Antibody variants against a STAS/SEC14 domain protein

The target is a STAS/SEC14 domain-containing protein from Sphingomonadaceae. The site is a largely hydrophobic helical surface, together with an adjoining loop and strand.

Target sequence: MLTIDVADDGLVELVVDGAISREDYDRVVATLEAQFATHRKVNVVEIVRAFGGIAPALWWQEVKWSFGHLDRFGRCAMVTDSGWIGPVARTLGAMLPIELRTFGTNELAAARAWARGSD

The starting antibody Fv: VH: QVQLVQSGAEVKKPGASVKVSCKASGYTFTDSAINWVRQATGQGLEWMGWMLVAIGNTGYAQKFQGRVTMTRNTSISTAYMELSSLRSEDTAVYYCARTYGEGYETVNRGMDVWGQGTTVTVSS VL: QSVLTQPPSVSAAPGQKVTISCSGSSSIMEGNYLYWYQQLPGTAPKLLIYSNDKRQSGIPDRFSGSKSGTSATLGITGLQTGDEADYYCGTYDYSDGITTVFGGGTKLTVL

Co-folded model of the target and the binder:
Amino acid sequence: MLTIDVADDGLVELVVDGAISREDYDRVVATLEAQFATHRKVNVVEIVRAFGGIAPALWWQEVKWSFGHLDRFGRCAMVTDSGWIGPVARTLGAMLPIELRTFGTNELAAARAWARGSD
Amino acid sequence: QVQLVQSGAEVKKPGASVKVSCKASGYTFTDSAINWVRQATGQGLEWMGWMLVAIGNTGYAQKFQGRVTMTRNTSISTAYMELSSLRSEDTAVYYCARTYGEGYETVNRGMDVWGQGTTVTVSS
Amino acid sequence: QSVLTQPPSVSAAPGQKVTISCSGSSSIMEGNYLYWYQQLPGTAPKLLIYSNDKRQSGIPDRFSGSKSGTSATLGITGLQTGDEADYYCGTYDYSDGITTVFGGGTKLTVL
């Protein structure tokens, strides 16, 4: 299950709690494309509470779509206590032309502030 | 000191396989990808693939798909590259190089630390 | 053919300035970070410039990078005989996963 919230300033917040379906992916893409229409760069916070998996083909589709839009993302915060999601996100972020940081779940306020432009 | 130290030179016959090791030290190995890059004598750099250390997933250059396998043993901070069905044109120096997700901030530095290289000679 | 194009060689006298170009298609160059590596004779490559124009730690400020449109440039001022090396540009290609592409390399000779 995936929850999407768009703040008044255009921050997109994604909460992952379970498996990610094609409907979930389609809603995320539609939300981000709507934000691209009014924001040159879109800031994102992704909160992983419980990851229930994603079909490999859907994961590759998400990655490919994101790579076509790398210049449209501002700051991307990944909020997770996972022993593998954090390291993977940091390593992939080091190969992408985007600003990405990882945060623990007890650092959610800091993640939101950073994604909005504070240091 | 951040270091990548590779295994020694290899001489192989055509059709054999070679496995090169790359031992990392001085940083959090699981926060990195290990790239493999080769260079034939007098030639340029040729990227072969990368491996995400944390989960072992790989991305191979299409030229090497089906012949290359990249693995790791996280308990000894060591990455491996195995190239099979060797031919004379595989004669080259093979480098490992890291891409590192430094701390909680990602800084996209490409391949910031390289191993010393491993010479592989394929001759009949 | 290399996806990234570099001149095969450049030369200049000690103390002079030299530039090394790197170019490619808009799909590989626009929006992607460009990297420069130095390879001294008989050694492994070393990162010089990352993210188009940022110097790696320990690299002197006489090395500089820039990128505009489909072209990137490595600049070296105050040329020294110890700068004689091969220089490679590199970038990521996101068209089919994440892959790395290197230029063909430029041999710098210091006369």

All structures and outcomes here are computed predictions, and none has been confirmed by experiment. Antibody residues are marked HC (heavy chain) or LC (light chain) and numbered sequentially along each chain; unmarked residues are the target's. The starting design is the first lead.

Trial 1 changes HC asparagine 108 to aspartate and LC tyrosine 92 to asparagine. The original asparagine hydrogen-bonds to the backbone of Ala94 and Leu96, and the tyrosine rests on Met95. The pair has essentially no effect on predicted binding. HC Asp108 loses those bonds, while LC Asn92 gains one to the Met95 backbone, perhaps compensating.

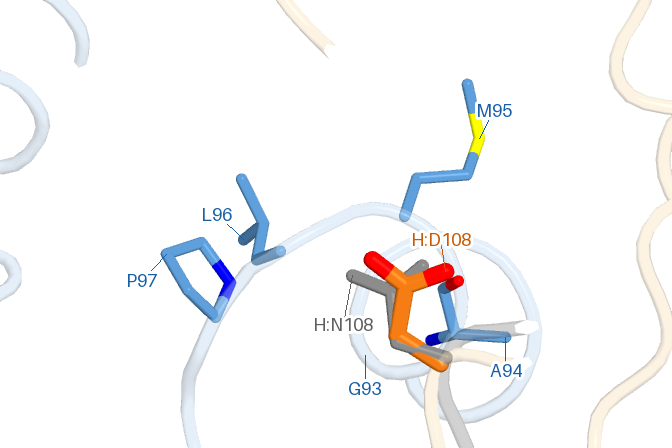
HC asparagine 108 to aspartate, with the old side chain gray, the new one orange and target Gly93 to Pro97 blue. Only one of the repeated predictions is pictured each time, with dashes for its possible hydrogen bonds; a bond that most other predictions lack is treated as absent in the text.

Trial 2 mutates HC leucine 52 to histidine and HC tyrosine 100 to asparagine. The leucine lies against Thr91 and Leu92; the tyrosine grazes Ala94. The predicted advantage goes to the current lead by a wide margin. The variant cannot be placed reliably, though a polar ring plausibly suits that hydrophobic contact poorly.

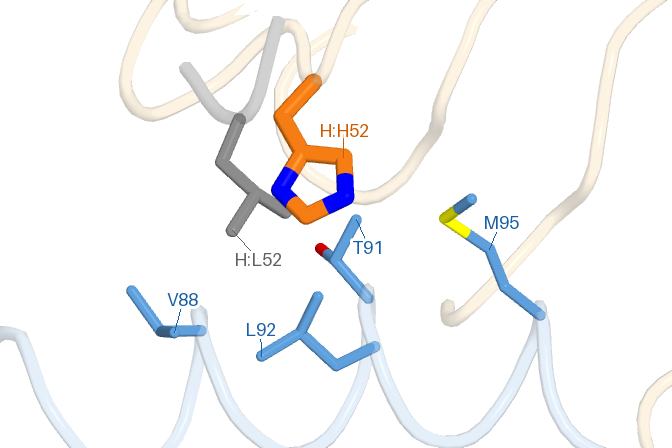
HC leucine 52 to histidine, near target Val88, Thr91 and Leu92.

Trial 3 combines HC aspartate 31 to glycine with LC tyrosine 92 to asparagine, beside Met95. The aspartate forms a salt bridge with Arg90. Modelled binding comes out level with the current lead. The bridge disappears, but a backbone hydrogen bond to Thr91 survives and LC Asn92 again bonds to Met95, so the charge pair may be dispensable.

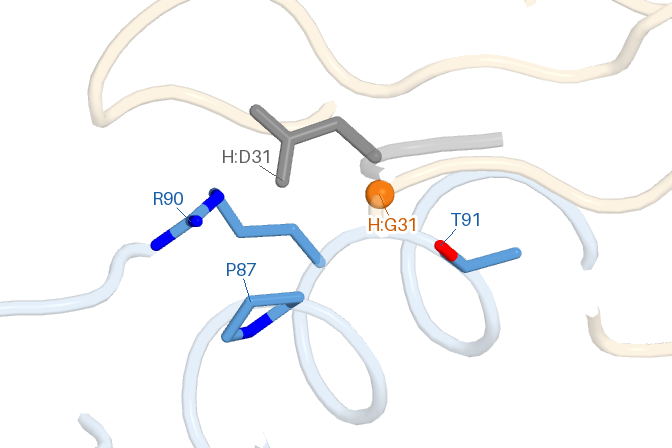
HC aspartate 31 to glycine, near target Pro87, Arg90 and Thr91.

Trial 4 changes HC serine 32 to methionine and LC isoleucine 98 to leucine. The serine's backbone bonds to Thr91, and the isoleucine sits among Phe67, Met95 and Leu96. These mutations greatly weaken predicted binding. No dependable pose emerges; either added bulk or altered branching could spoil the fit.

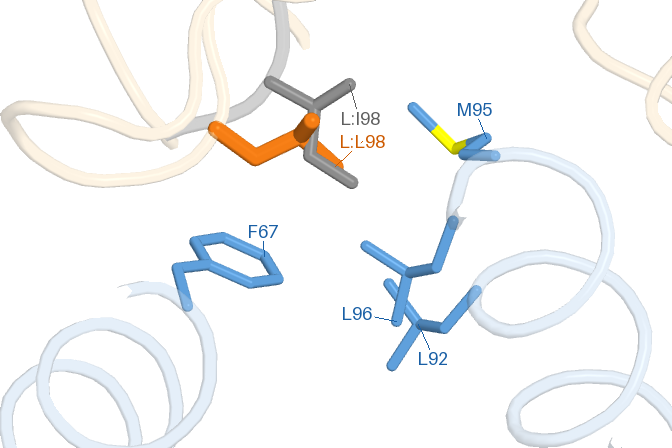
LC isoleucine 98 to leucine, among target Phe67, Met95 and Leu96.

Trial 5 pairs LC glutamine 56 to proline with LC isoleucine 98 to proline. The glutamine has no steady contact, whereas the isoleucine meets the Phe67 patch. The computed comparison favors the current lead. The pose is uncertain, but proline may distort either loop by restricting its backbone.

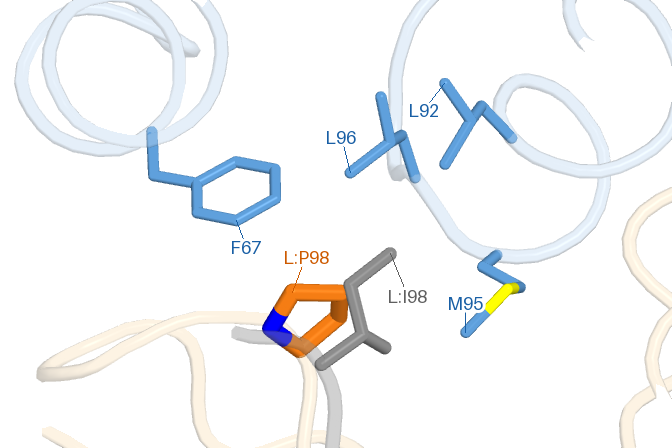
LC isoleucine 98 to proline, among target Phe67, Met95 and Leu96.

Trial 6 changes HC tyrosine 104 to glutamate and HC asparagine 108 to tyrosine. The former pairs backbones with Thr102, and the latter bonds to Ala94 and Leu96. For binding, the prediction is parity with the current lead. HC Glu104 loses Thr102, while HC Tyr108 lies along Leu96 to Ile98 and bonds to the backbone of Ile98 and Glu99. Gains and losses may cancel.

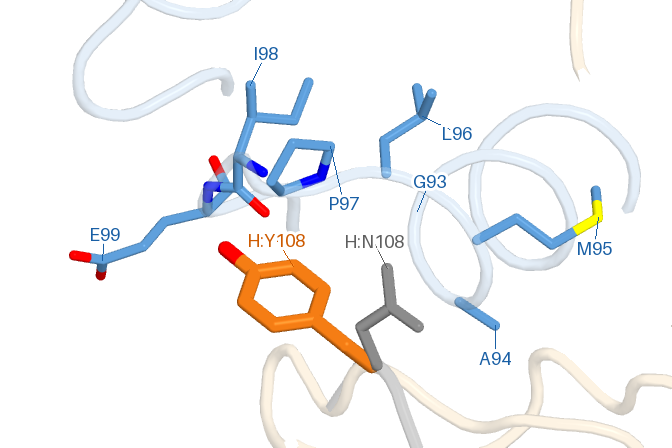
HC asparagine 108 to tyrosine, alongside target Gly93 to Glu99.

Trial 7 mutates LC glycine 97 to aspartate and LC isoleucine 98 to methionine. The glycine brushes Phe67, which the isoleucine contacts more fully. Predicted binding weakens sharply. Without a reliable pose, I can only suspect the charge beside a hydrophobic patch or the more flexible side chain.

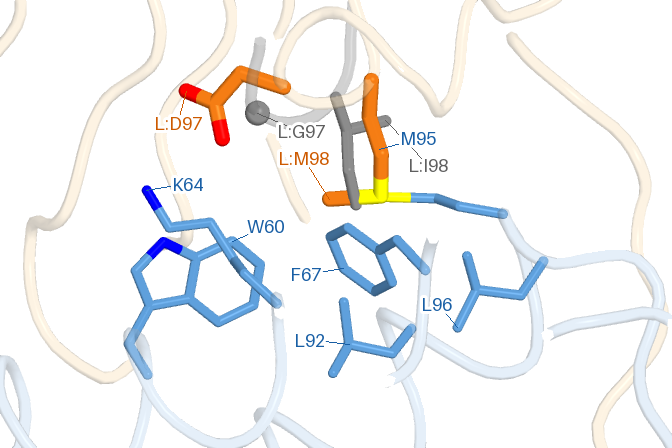
LC glycine 97 to aspartate and isoleucine 98 to methionine, near target Trp60, Lys64, Phe67 and Met95.

Trial 8 changes HC glycine 101 to threonine and LC tyrosine 33 to asparagine. The glycine skims Arg90, Thr91 and Ala94; the tyrosine leans on Pro97. Against the current lead, the prediction is a tie. HC Thr101 makes only glancing contacts and LC Asn33 lets go of Pro97, suggesting that this ring contact is not essential.

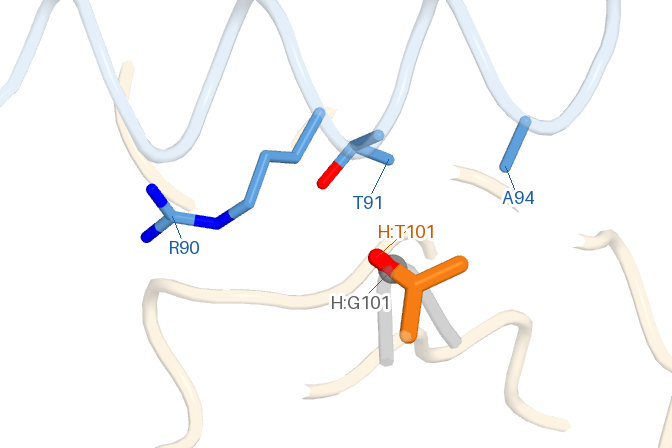
HC glycine 101 to threonine, near target Arg90, Thr91 and Ala94.

Trial 9 combines HC serine 32 to asparagine with HC glutamate 105 to aspartate. The serine bonds to Thr91, and the glutamate just reaches Leu100 and Arg101. Computed binding shows a large loss relative to the current lead. There is no trustworthy pose to explain it, although HC Ser32 has again been enlarged.

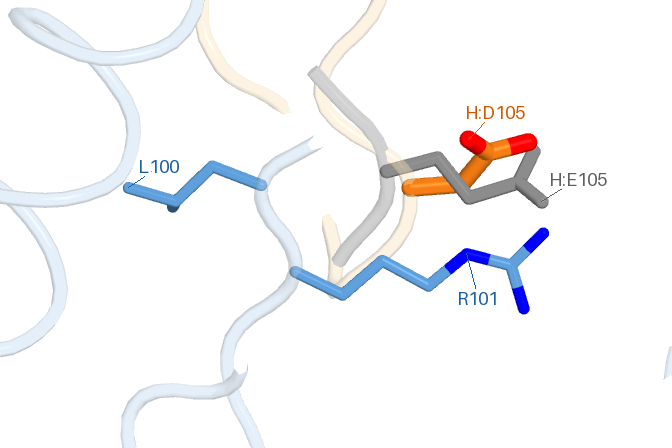
HC glutamate 105 to aspartate, near target Leu100 and Arg101.

Trial 10 changes HC alanine 33 to glutamine and LC isoleucine 98 to tryptophan. The alanine lightly touches Thr91 and Met95; the isoleucine occupies the Phe67 patch. Together they severely weaken predicted binding. The variant finds no convincing placement, possibly because the larger residues crowd Met95.

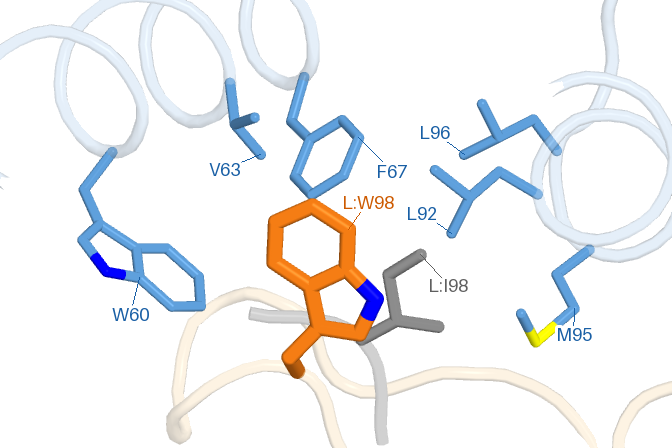
LC isoleucine 98 to tryptophan, overlaid on the earlier design's pose, near target Trp60, Val63, Phe67 and Met95.

Trial 11 mutates HC alanine 54 to glycine and HC tyrosine 100 to alanine. The former grazes Pro87 and Val88, the latter Ala94. The current lead holds a large predicted advantage. The pose is unresolved, and such slight contacts do not explain the loss. With trial 2, it hints that HC Tyr100 supports its own loop.

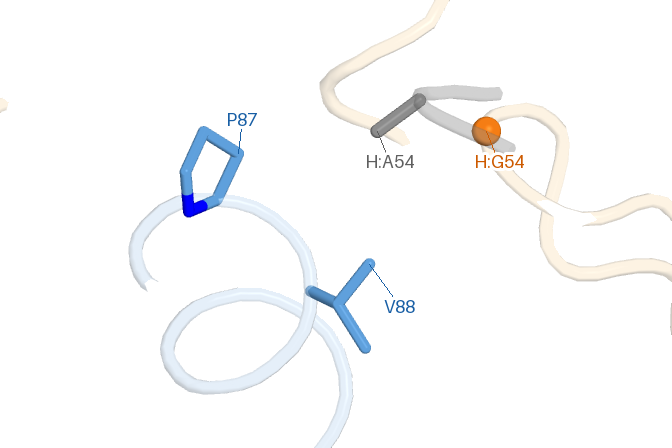
HC alanine 54 to glycine, near target Pro87 and Val88.

Trial 12 changes HC threonine 106 to serine and LC tyrosine 92 to tryptophan. The threonine contacts Arg90, Gly93 and Leu100, hydrogen-bonding to the last; the tyrosine rests on Met95. Predicted binding shows a gain, and this variant becomes the current lead. HC Ser106 keeps Gly93 and the backbone pairing with Leu100, LC Trp92 stays on Met95, and HC Tyr104 picks up Arg101. The smaller serine may let the loop settle, but neither mutation is isolated.

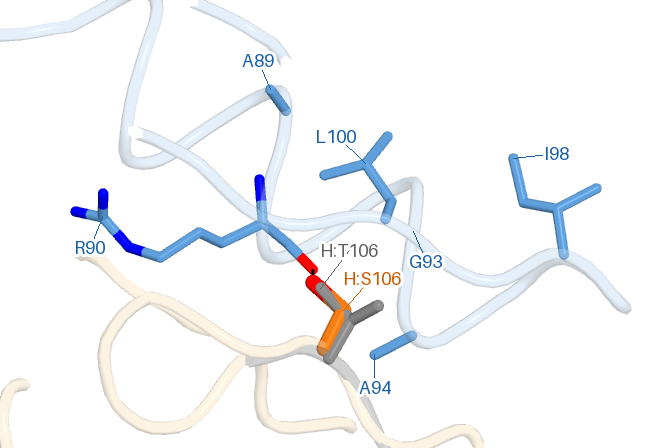
HC threonine 106 to serine, near target Arg90, Gly93 and Leu100.

Trial 13 mutates HC serine 32 to histidine and HC serine 106 to histidine. Their backbones bond to Thr91 and Leu100, respectively. The mutations weaken modelled binding drastically. No reliable pose remains, and I suspect that a ring is too bulky where the backbone approaches so closely.

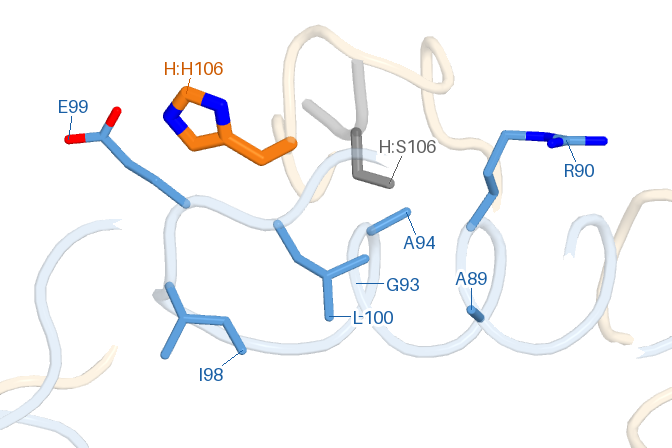
HC serine 106 to histidine, near target Arg90, Gly93 and Leu100.

Trial 14 changes HC glycine 103 to glutamine and HC asparagine 108 to tyrosine. The glycine's backbone bonds to Arg90; the asparagine touches Ala94 and Met95 and bonds to Leu96. The predicted advantage goes to the variant, and both mutations carry forward. HC Gln103 lies against Arg90 and Thr102, and HC Tyr108 against Ala94 and Leu96. HC Tyr104 gains hydrogen bonds to Arg101 and Glu107, while HC Ser106 trades Gly93 and its Leu100 pairing for Glu99. The rearranged loop may fit the strand better.

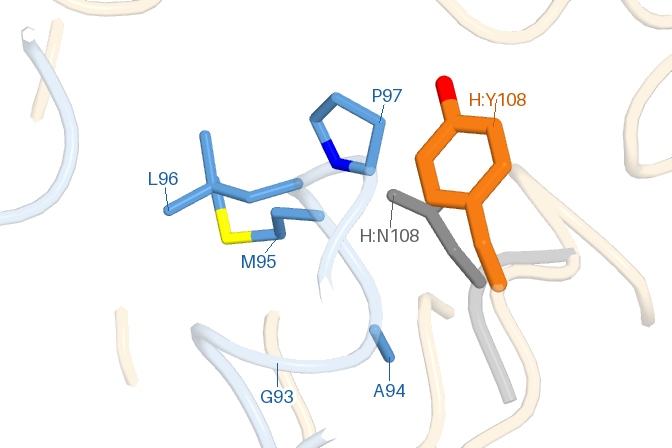
HC asparagine 108 to tyrosine, alongside target Gly93 to Pro97.

Trial 15 mutates HC glutamine 103 to aspartate and HC tyrosine 108 to serine, replacing the residues on Arg90 and Thr102 and on Ala94 and Leu96. The result for predicted binding is a loss against the current lead. HC Asp103 keeps Arg90 and HC Ser108 bonds to the Ala94 backbone, but they miss Thr102 and Leu96, and the new HC Tyr104 bonds vanish. Shorter reach is a plausible cause.

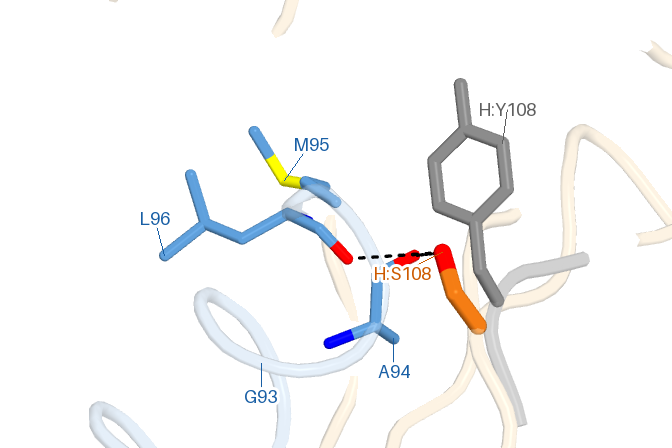
HC tyrosine 108 to serine, alongside target Gly93 to Leu96.

Trial 16 changes HC tyrosine 108 to asparagine and LC tryptophan 92 to tyrosine, restoring two starting residues. The outgoing tyrosine touches Ala94 and Leu96, and the tryptophan Met95. This improves predicted binding and gives a new current lead. HC Asn108 bonds to the backbone of Gly93 and Leu96, and LC Tyr92 keeps Met95. The amide may suit that backbone better in this loop arrangement. The HC Tyr104 bonds disappear here too, so they seem unnecessary.

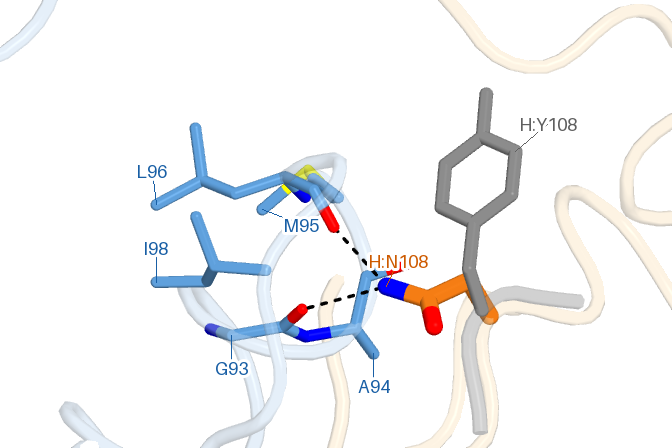
HC tyrosine 108 to asparagine, near target Gly93, Ala94 and Leu96.

Trial 17 combines HC glycine 101 to alanine with HC asparagine 108 to tyrosine. The glycine skims Arg90, Thr91 and Ala94; the asparagine bonds to Gly93 and Leu96. The prediction strongly favors the current lead. HC Ala101 meets Arg90, HC Tyr108 bonds to the backbone of Ile98 and Glu99, and HC Ser32 loses its Thr91 bond. These contacts do not explain the drop. Earlier variants tolerate HC Thr101 and HC Tyr108, so the surrounding loop sequence probably matters.

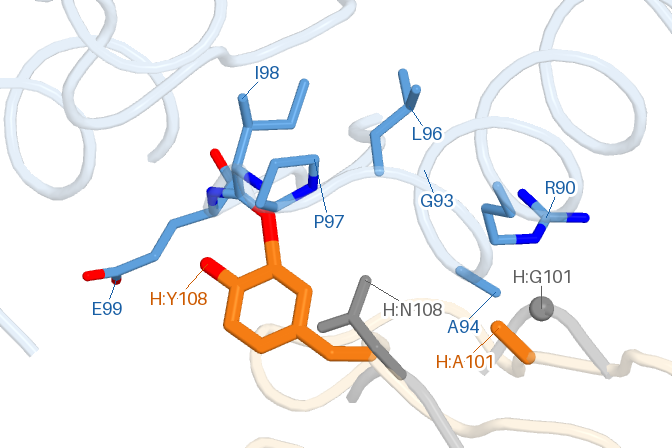
HC glycine 101 to alanine and asparagine 108 to tyrosine, near target Arg90, Ala94, Leu96 and Glu99.

The best design is the trial 16 variant, which differs from the start by HC glycine 103 to glutamine and HC threonine 106 to serine. It ranks far above the start in predicted binding, with a moderately confident interface.

Its sequence: VH: QVQLVQSGAEVKKPGASVKVSCKASGYTFTDSAINWVRQATGQGLEWMGWMLVAIGNTGYAQKFQGRVTMTRNTSISTAYMELSSLRSEDTAVYYCARTYGEQYESVNRGMDVWGQGTTVTVSS VL: QSVLTQPPSVSAAPGQKVTISCSGSSSIMEGNYLYWYQQLPGTAPKLLIYSNDKRQSGIPDRFSGSKSGTSATLGITGLQTGDEADYYCGTYDYSDGITTVFGGGTKLTVL

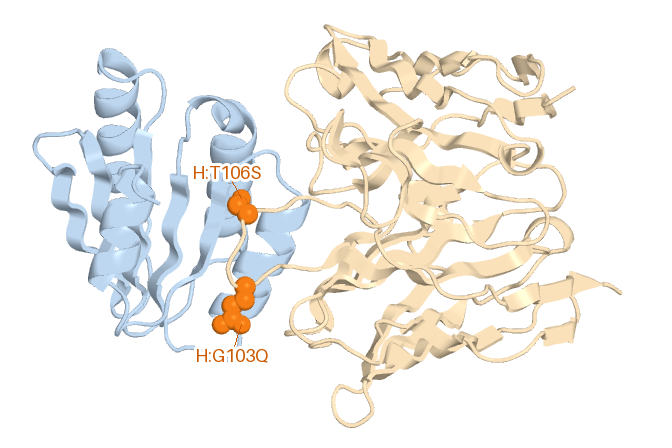
The final complex, with the target pale blue, the antibody pale orange, and HC Gln103 and HC Ser106 as orange spheres.

The predictions favor hydrophobic cover over the helical surface and the following loop. HC Leu52 and HC Ile55 cover Trp84, Val88, Thr91 and Leu92. HC Trp50, LC Tyr92, LC Tyr94 and LC Ile98 surround Met95, the last two also reaching Phe67. Beside this patch they favor neutral polar side chains: HC Gln103 against Arg90, a small HC Ser106 bonding to the Leu100 backbone, and the HC Asn108 amide bonding to the backbone of Gly93 and Leu96. The HC Asp31 salt bridge and the LC Tyr33 ring appear more negotiable.

The predictions argue against enlarging HC Ser32, removing the ring of HC Tyr100 or replacing LC Ile98. Every variant that does so ranks lower, although each carries a second mutation that may share the blame.